The target is a secretion system C-terminal sorting domain-containing protein from Bacteroidota.

Target sequence: MVRISIFDLENDLLEQGLSSDHSDNSMLEIYPNPTSSSIRIKNLFSTFEQSAFILYDMTGRVVMKHQIPNGIFTFELDLGMLANGVYQLQIRTANTLQTRKIILEH

Starting minibinder: MSELDRLQEIYEEFIAEIEEALRVLNGEGDEELYERNFGKAIPPYDGSPPLTPEDYRNPATMRSILALNRRMRDEVIARKAAQ

Predicted complex (target, then binder):
């Protein structure tokens, strides 16, 4: 059996010590969701600063990952190359983790 | 809703989709949904070999992915209970 690369997701959850409640002054708006191609991620009350996104599929593998430019409120992801299904989007800083379910139907 | 609540919900959705995929492999499920979800190979970000539609048709592979998602859900539940 080919080993599935699940280590990143499991290790991240276990190592972070989960402090997700620290994100209460950062409210994400994501639309459209479901989407047929791309999503817009909007940070309602502040700019993205020292942030990255990571997108996981249901196998636990990272399928997209990038730093978010500092000082913007909104960025767009093109998901047109991905298979239909449900994905886990994470927005991370050094101190926070936010997660959202993304539904892709094209 | 807390971030742990959101994580649990995501893993529960993954579990449901994989359980449906296993029913399709047993001749009993929604074949159109299966083809939309598993009909296309997606290379991982790190360049490792992708899972392919052929890999997904192997029930042992699908059961491994199911076990992963169940373990992740259970770990989230345990962390919620510890807080």
């Amino acid at each position: 059996m080919v080993r599935i690369s699940i280590f990143d997701l499991e290790n991240d959850l276990l190592e972070q010590g989960l402090s997700s409640d620290h994100s209460d002054n950062s409210m994400l708006e994501i639309y459209p969701n479901p989407t047929s191609s791309s999503i817009r991620i909007k940070n309602l009350f502040s700019t993205f600063e020292q942030s990255a996104f990571i997108l996981y599929d249901m196998t636990g593998r990272v399928v997209m990952k990038h730093q978010i430019p500092n000082g913007i409120f909104t960025f767009e992801l093109d998901l047109g190359m991905l298979a239909n299904g449900v994905y886990q989007l994470q927005i991370r800083t050094a101190n926070t983790l936010q997660t959202r379910k993304i539904i892709l139907e094209h | 809703m807390s971030e742990l609540d959101r994580l649990q919900e995501i893993y529960e959705e993954f579990i449901a989709e994989i359980e449906e995929a296993l029913r399709v492999l047993n001749g009993e499920g929604d074949e159109e949904l299966y083809e939309r979800n598993f009909g296309k190979a997606i290379p991982p970000y790190d360049g490792s070999p992708p899972l392919t539609p052929e890999d997904y048709r192997n029930p042992a592979t699908m059961r491994s992915i199911l076990a992963l998602n169940r373990r992740m859900r259970d770990e989230v539940i345990a962390r919620k209970a510890a807080q």

All structures and binding effects here are predictions from modelled interfaces, not measurements.

Problem: Each step alters the template, the best binder so far. In its first helix, Phe14 packs against target Asp57, Met58, Val86, Tyr87 and Gln88. What does the substitution F14S do?

Solution: Predicted affinity is far lower, and no reliable binding pose emerges. Serine is probably too small and polar to fill the ring's place.

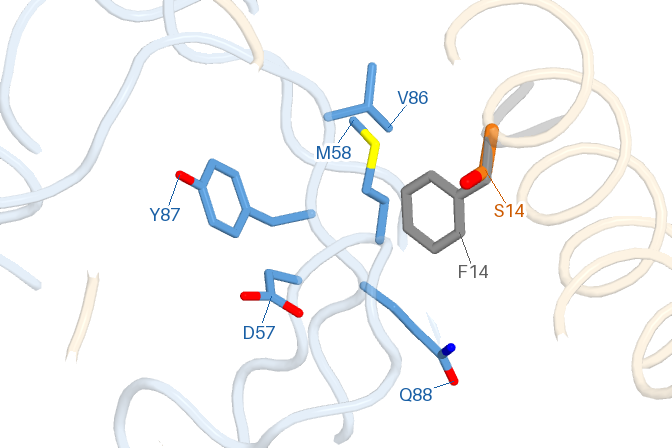
F14S laid onto the earlier pose, with the old side chain gray, the new one orange, and target residues including Met58, Val86 and Tyr87 blue. These views use one predicted model apiece and draw its polar contacts as dashes; the text follows the consensus of the predictions, so the two can differ.

Problem: Binder loop residue Tyr45 touches target Val62 and Lys65, and forms a backbone-to-backbone hydrogen bond with Val62. How does Y45L fare?

Solution: It ranks worse, and its placement is uncertain. A branched side chain may cover this surface less well than a flat ring.

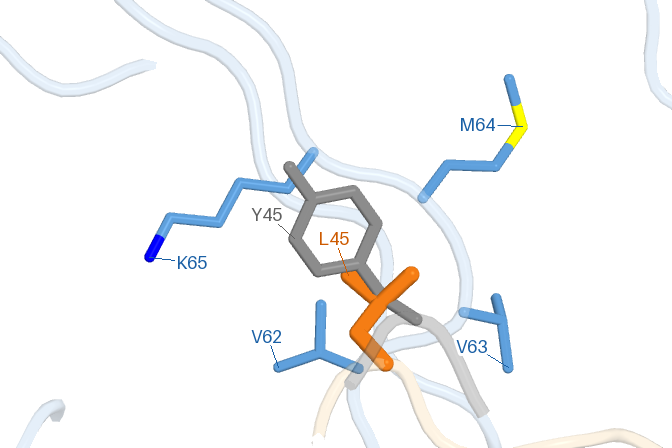
Y45L beside target Val62 through Lys65.

Problem: Binder Arg6 lies against the like-charged target Arg100, while binder Leu51 meets target Thr59 and Arg61. What follows from R6E with L51I?

Solution: The pair is predicted to diminish binding. Charge reversal looks attractive, but without a dependable pose or separate trials, neither substitution can be blamed.

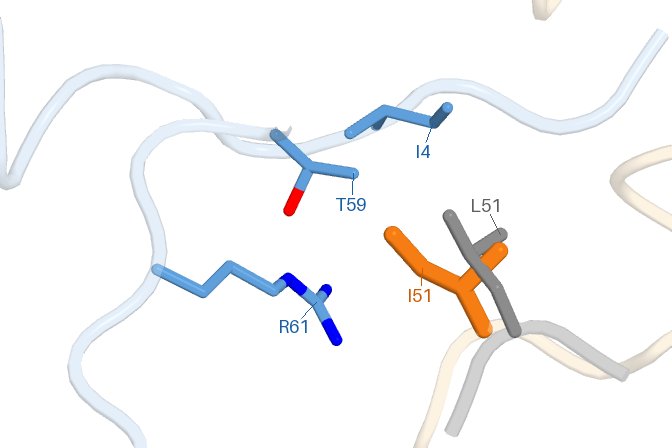
L51I near target Thr59 and Arg61.

Problem: Binder Ile10 rests on target Gln88, Arg100 and Lys101, and binder Asn37 grazes target Asn84 and Gly85. What about I10L with N37L?

Solution: Predicted affinity is lower, with no convincing pose. Either altered branching or the lost amide could be responsible.

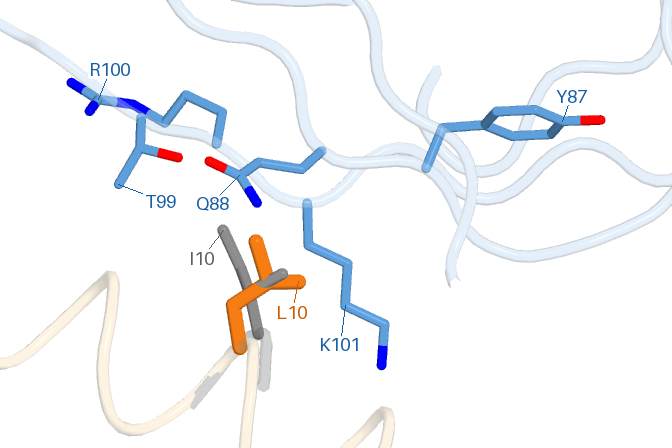
I10L among target Gln88, Arg100 and Lys101.

Problem: Ile65, in the binder's fourth helix, contacts target Thr59. What does I65A do?

Solution: It is predicted to boost binding and enters the template. Ala65 still meets Thr59, while binder Leu51 loses that contact and binder Ile42 gains target Val63. Less bulk may let the neighboring loop settle differently.

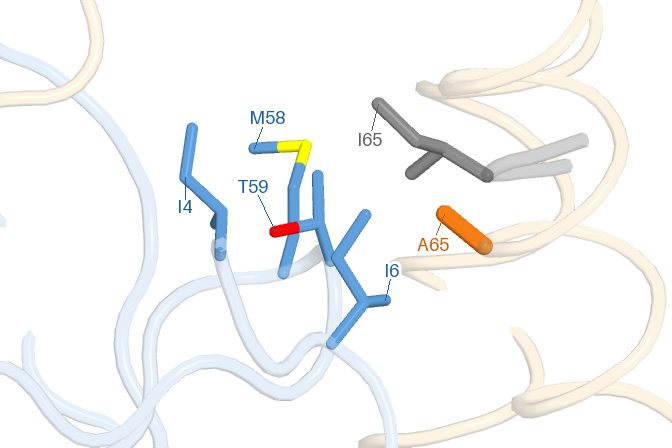
I65A near target Met58 and Thr59.

Problem: Binder loop residue Gly39 has no lasting target contact, and fourth-helix Glu75 leans on target Leu14. How do G39S and E75A fare together?

Solution: They rank better, and both are kept. Ser39 has no steady partner either, and Ala75 brushes target Leu13. Binder Tyr11 gains a hydrogen bond to target Gln88, and binder Arg79 one to Leu13's backbone. Removing a charge beside leucines may help, though this step does not isolate it.

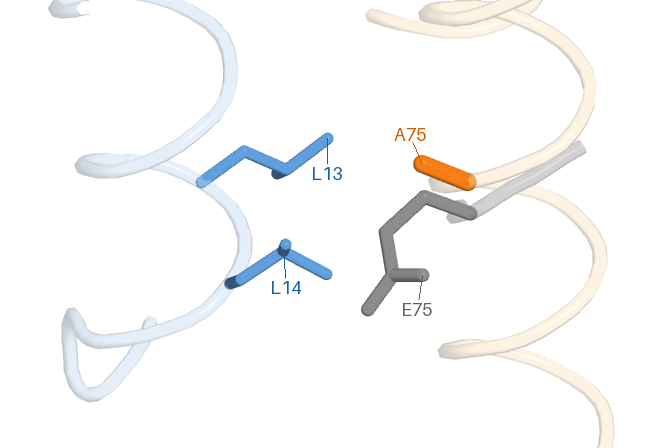
E75A beside target Leu13 and Leu14.

Problem: Binder loop residue Leu51 now rests on target Arg61. What happens with L51Y?

Solution: The variant ranks worse. Tyr51 keeps that contact, while binder Lys40 reaches target Gly80 and His106, and binder Pro43 reaches target Met81. The larger ring may displace the loop.

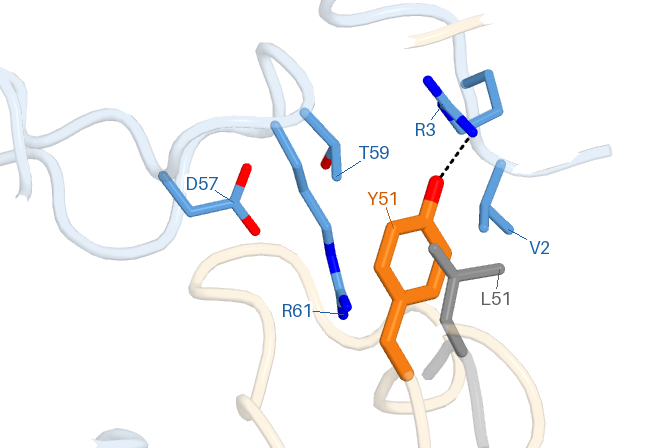
L51Y near target Asp57, Thr59 and Arg61.

Problem: Binder Tyr45 now lies along target Val62, Val63, Met64 and Lys65. What comes of removing its hydroxyl with Y45F?

Solution: Predicted affinity is lower. Phe45 has no stable target contact, and binder Ile42 loses its backbone hydrogen bond to target Arg61 and its packing on target Ala83. In this template, the loop seems easily unseated.

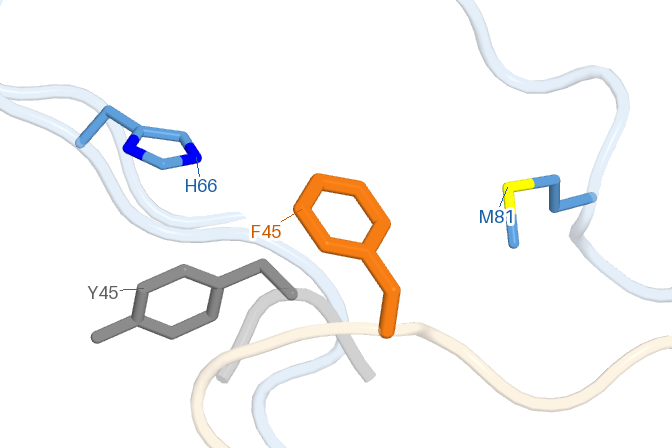
Y45F with the old binder laid onto the new pose, near target His66 and Met81.

Problem: Glu17, in the binder's first helix, touches target Met58, and binder Tyr45 still spans target Val62 through Lys65. What if E17D accompanies Y45F?

Solution: This step ranks far worse. Asp17 only skims target Val86, and binder Glu13 shifts its packing from Val86 to target Lys101. Phe45 retains the backbone bond and most of the packing, so the contacts do not readily explain so large a drop.

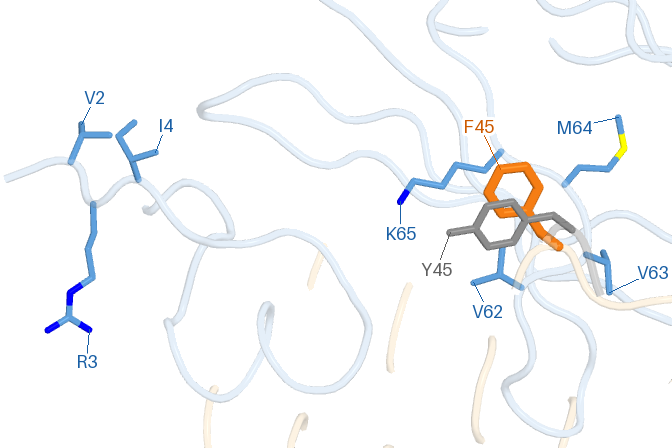
Y45F alongside target Val62, Val63 and Lys65.

Problem: Binder loop residue Pro50 makes only glancing contact with target Arg61. How does P50L fare?

Solution: It is predicted to diminish binding greatly. Leu50 remains peripheral, yet binder Glu17, Lys40 and Ile42 lose contacts with target Met58, Ala83 and Arg61, respectively. Proline's rigid backbone probably helps shape the loop.

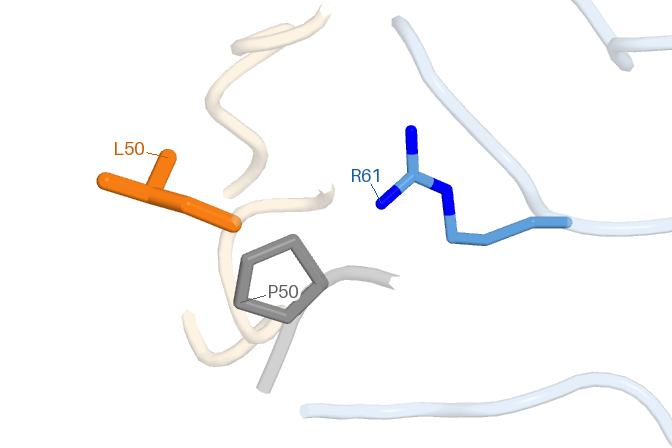
P50L beside target Arg61.

Problem: Binder loop residue Lys40 sits against target Ala83, and binder Tyr45 against target Val62 through Lys65. What does K40G with Y45F do?

Solution: Predicted affinity is higher, and both substitutions join the template. Gly40 scarcely reaches Ala83, Phe45 preserves the tyrosine's contacts, and binder Arg36 gains a salt bridge to target Glu105. Since Y45F alone ranks worse, K40G appears to make the difference, perhaps by allowing a backbone turn that lysine resists.

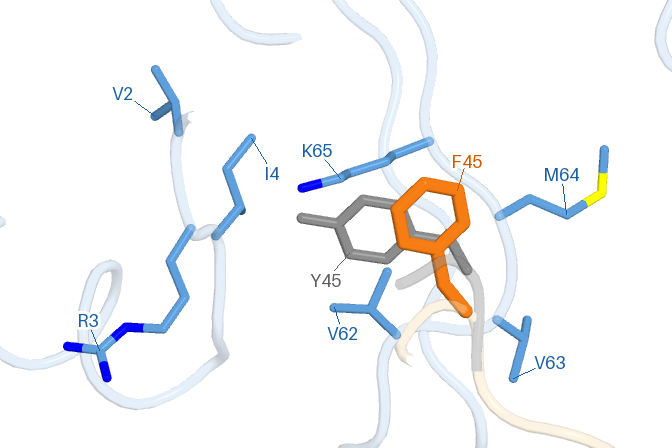
Y45F against target Val62 through Lys65.

Problem: In this template, binder Leu51 contacts both Thr59 and Arg61 of the target. How does L51Y fare here?

Solution: It ranks far worse. Tyr51 keeps both partners, but binder Ile42 trades target Tyr87 for Asp57. The added bulk may push that hydrophobic side chain into less suitable surroundings.

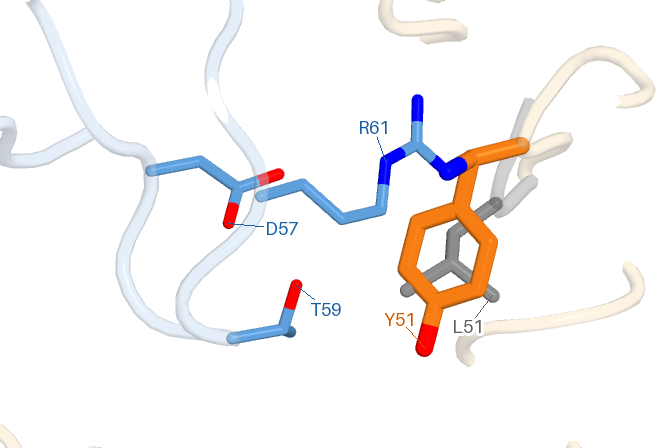
L51Y beside target Thr59 and Arg61.

Problem: Val76, in the binder's fourth helix, just reaches target Leu13, while binder Leu51 lies on target Thr59 and Arg61. What follows from L51Y with V76I?

Solution: Predicted affinity is far lower. Ile76 packs against Leu13, but Tyr51 holds only Arg61, and binder Ile42 again loses target Tyr87. Tyrosine is the likelier cause, given its result alone.

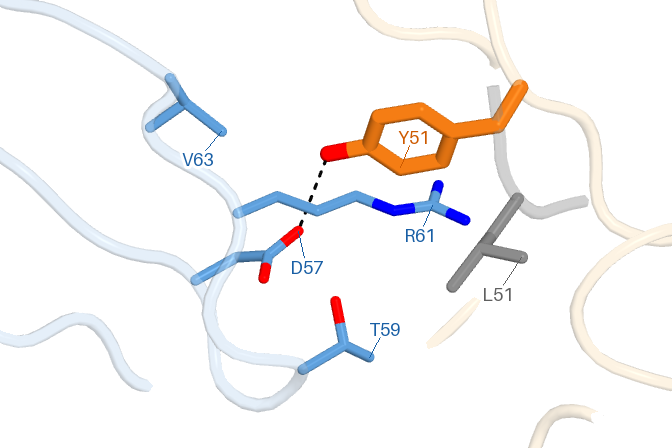
L51Y near target Thr59, Arg61 and Val63.

Problem: Binder Glu17 still packs against target Met58. What does E17D do by itself?

Solution: It is predicted to boost binding and is carried forward. Asp17 keeps the same charge and partner, so the contacts do not explain the gain. Its earlier pairing with Y45F lacked Gly40, which suggests that context matters.

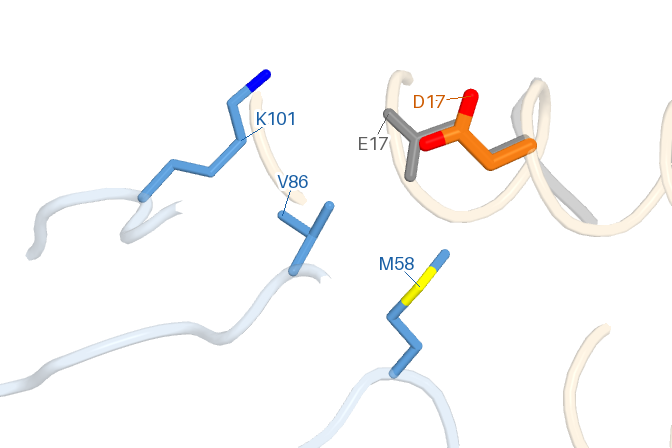
E17D near target Met58, Val86 and Lys101.

Problem: Binder loop residue Pro44 touches target Arg61, and neighboring Phe45 covers target Val62 through Lys65. What happens with P44E and F45V?

Solution: The pair ranks far worse. Glu44 finds no steady partner, and Val45 packs only on Val62 and Val63, without the backbone hydrogen bond. Losing proline's stiffness, the ring's reach, or both may loosen the loop.

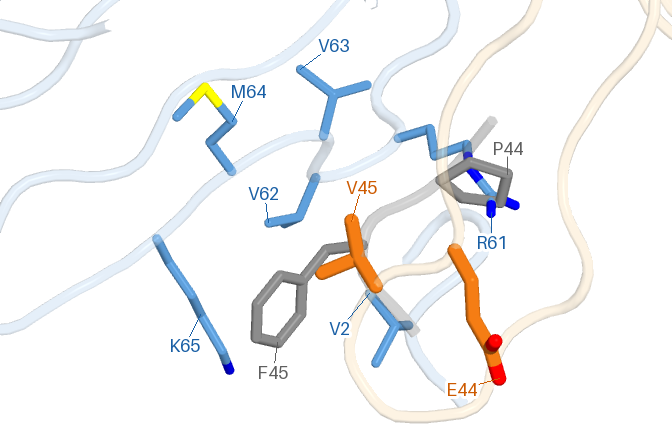
P44E and F45V beside target Arg61 through Lys65.

Problem: Binder Arg6 contacts target Thr99 and Arg100. Fourth-helix Arg71 rests on target Phe7 and forms a salt bridge with target Glu10. What about R6Q with R71F?

Solution: Together they are predicted to diminish binding sharply, and no trustworthy pose results. Phenylalanine cannot form the salt bridge, a plausible cost, though replacing Arg6 may also contribute.

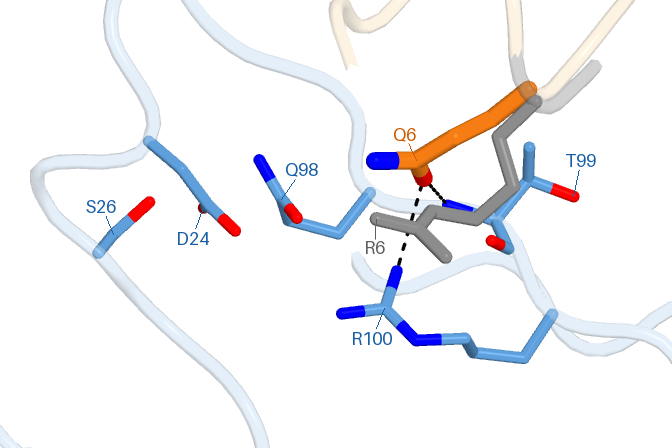
R6Q near target Gln98, Thr99 and Arg100.

Problem: Binder Phe14 now nestles among target Met58, Val86, Tyr87 and Gln88. What does F14N do?

Solution: Predicted affinity is far lower. Asn14 retains only Met58. As with serine, a small polar group seems unable to replace the broad hydrophobic ring.

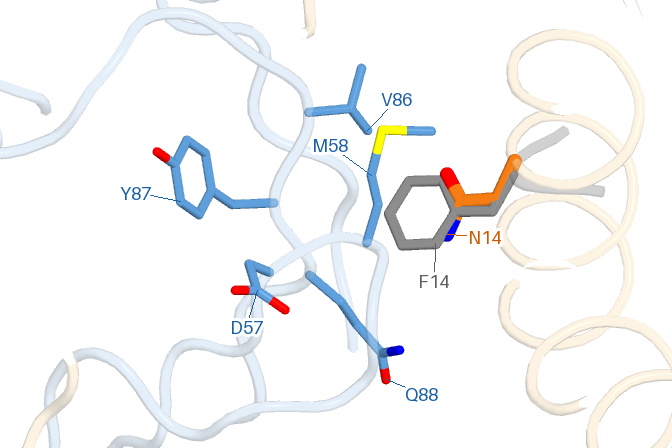
F14N among target Met58, Val86, Tyr87 and Gln88.

The best design carries E17D, G39S, K40G, Y45F, I65A and E75A. It ranks far better than the start, and its interface is predicted with confidence.

Final sequence: MSELDRLQEIYEEFIADIEEALRVLNGEGDEELYERNFSGAIPPFDGSPPLTPEDYRNPATMRSALALNRRMRDAVIARKAAQ

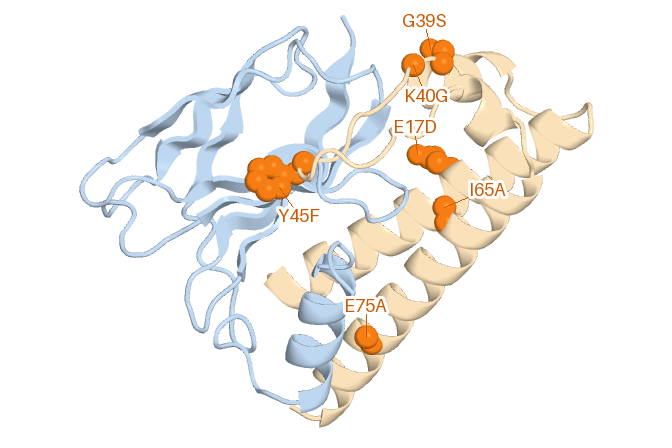
The final complex, with the target pale blue, the binder pale orange and the substituted side chains as orange spheres.

The predictions favor an aromatic ring at binder position 14, against target Met58 and Val86 through Gln88. They also favor one at position 45, lying along target Val62 through Lys65 with a backbone bond to Val62, although phenylalanine is favored there only alongside Gly40. Alanine is preferred to isoleucine at position 65, and aspartate to glutamate at 17 once Gly40 and Phe45 are present.

Around these, the modelled interface uses binder Ile10, Ile42, Leu68 and Met72 for hydrophobic packing, with salt bridges from binder Glu3, Glu13, Arg36 and Arg71 to target Arg100, Lys101, Glu105 and Glu10, respectively. None of these is tested alone.

The predictions argue against small polar residues at binder position 14, branched aliphatic ones at 45, leucine in place of Pro50 and tyrosine in place of Leu51.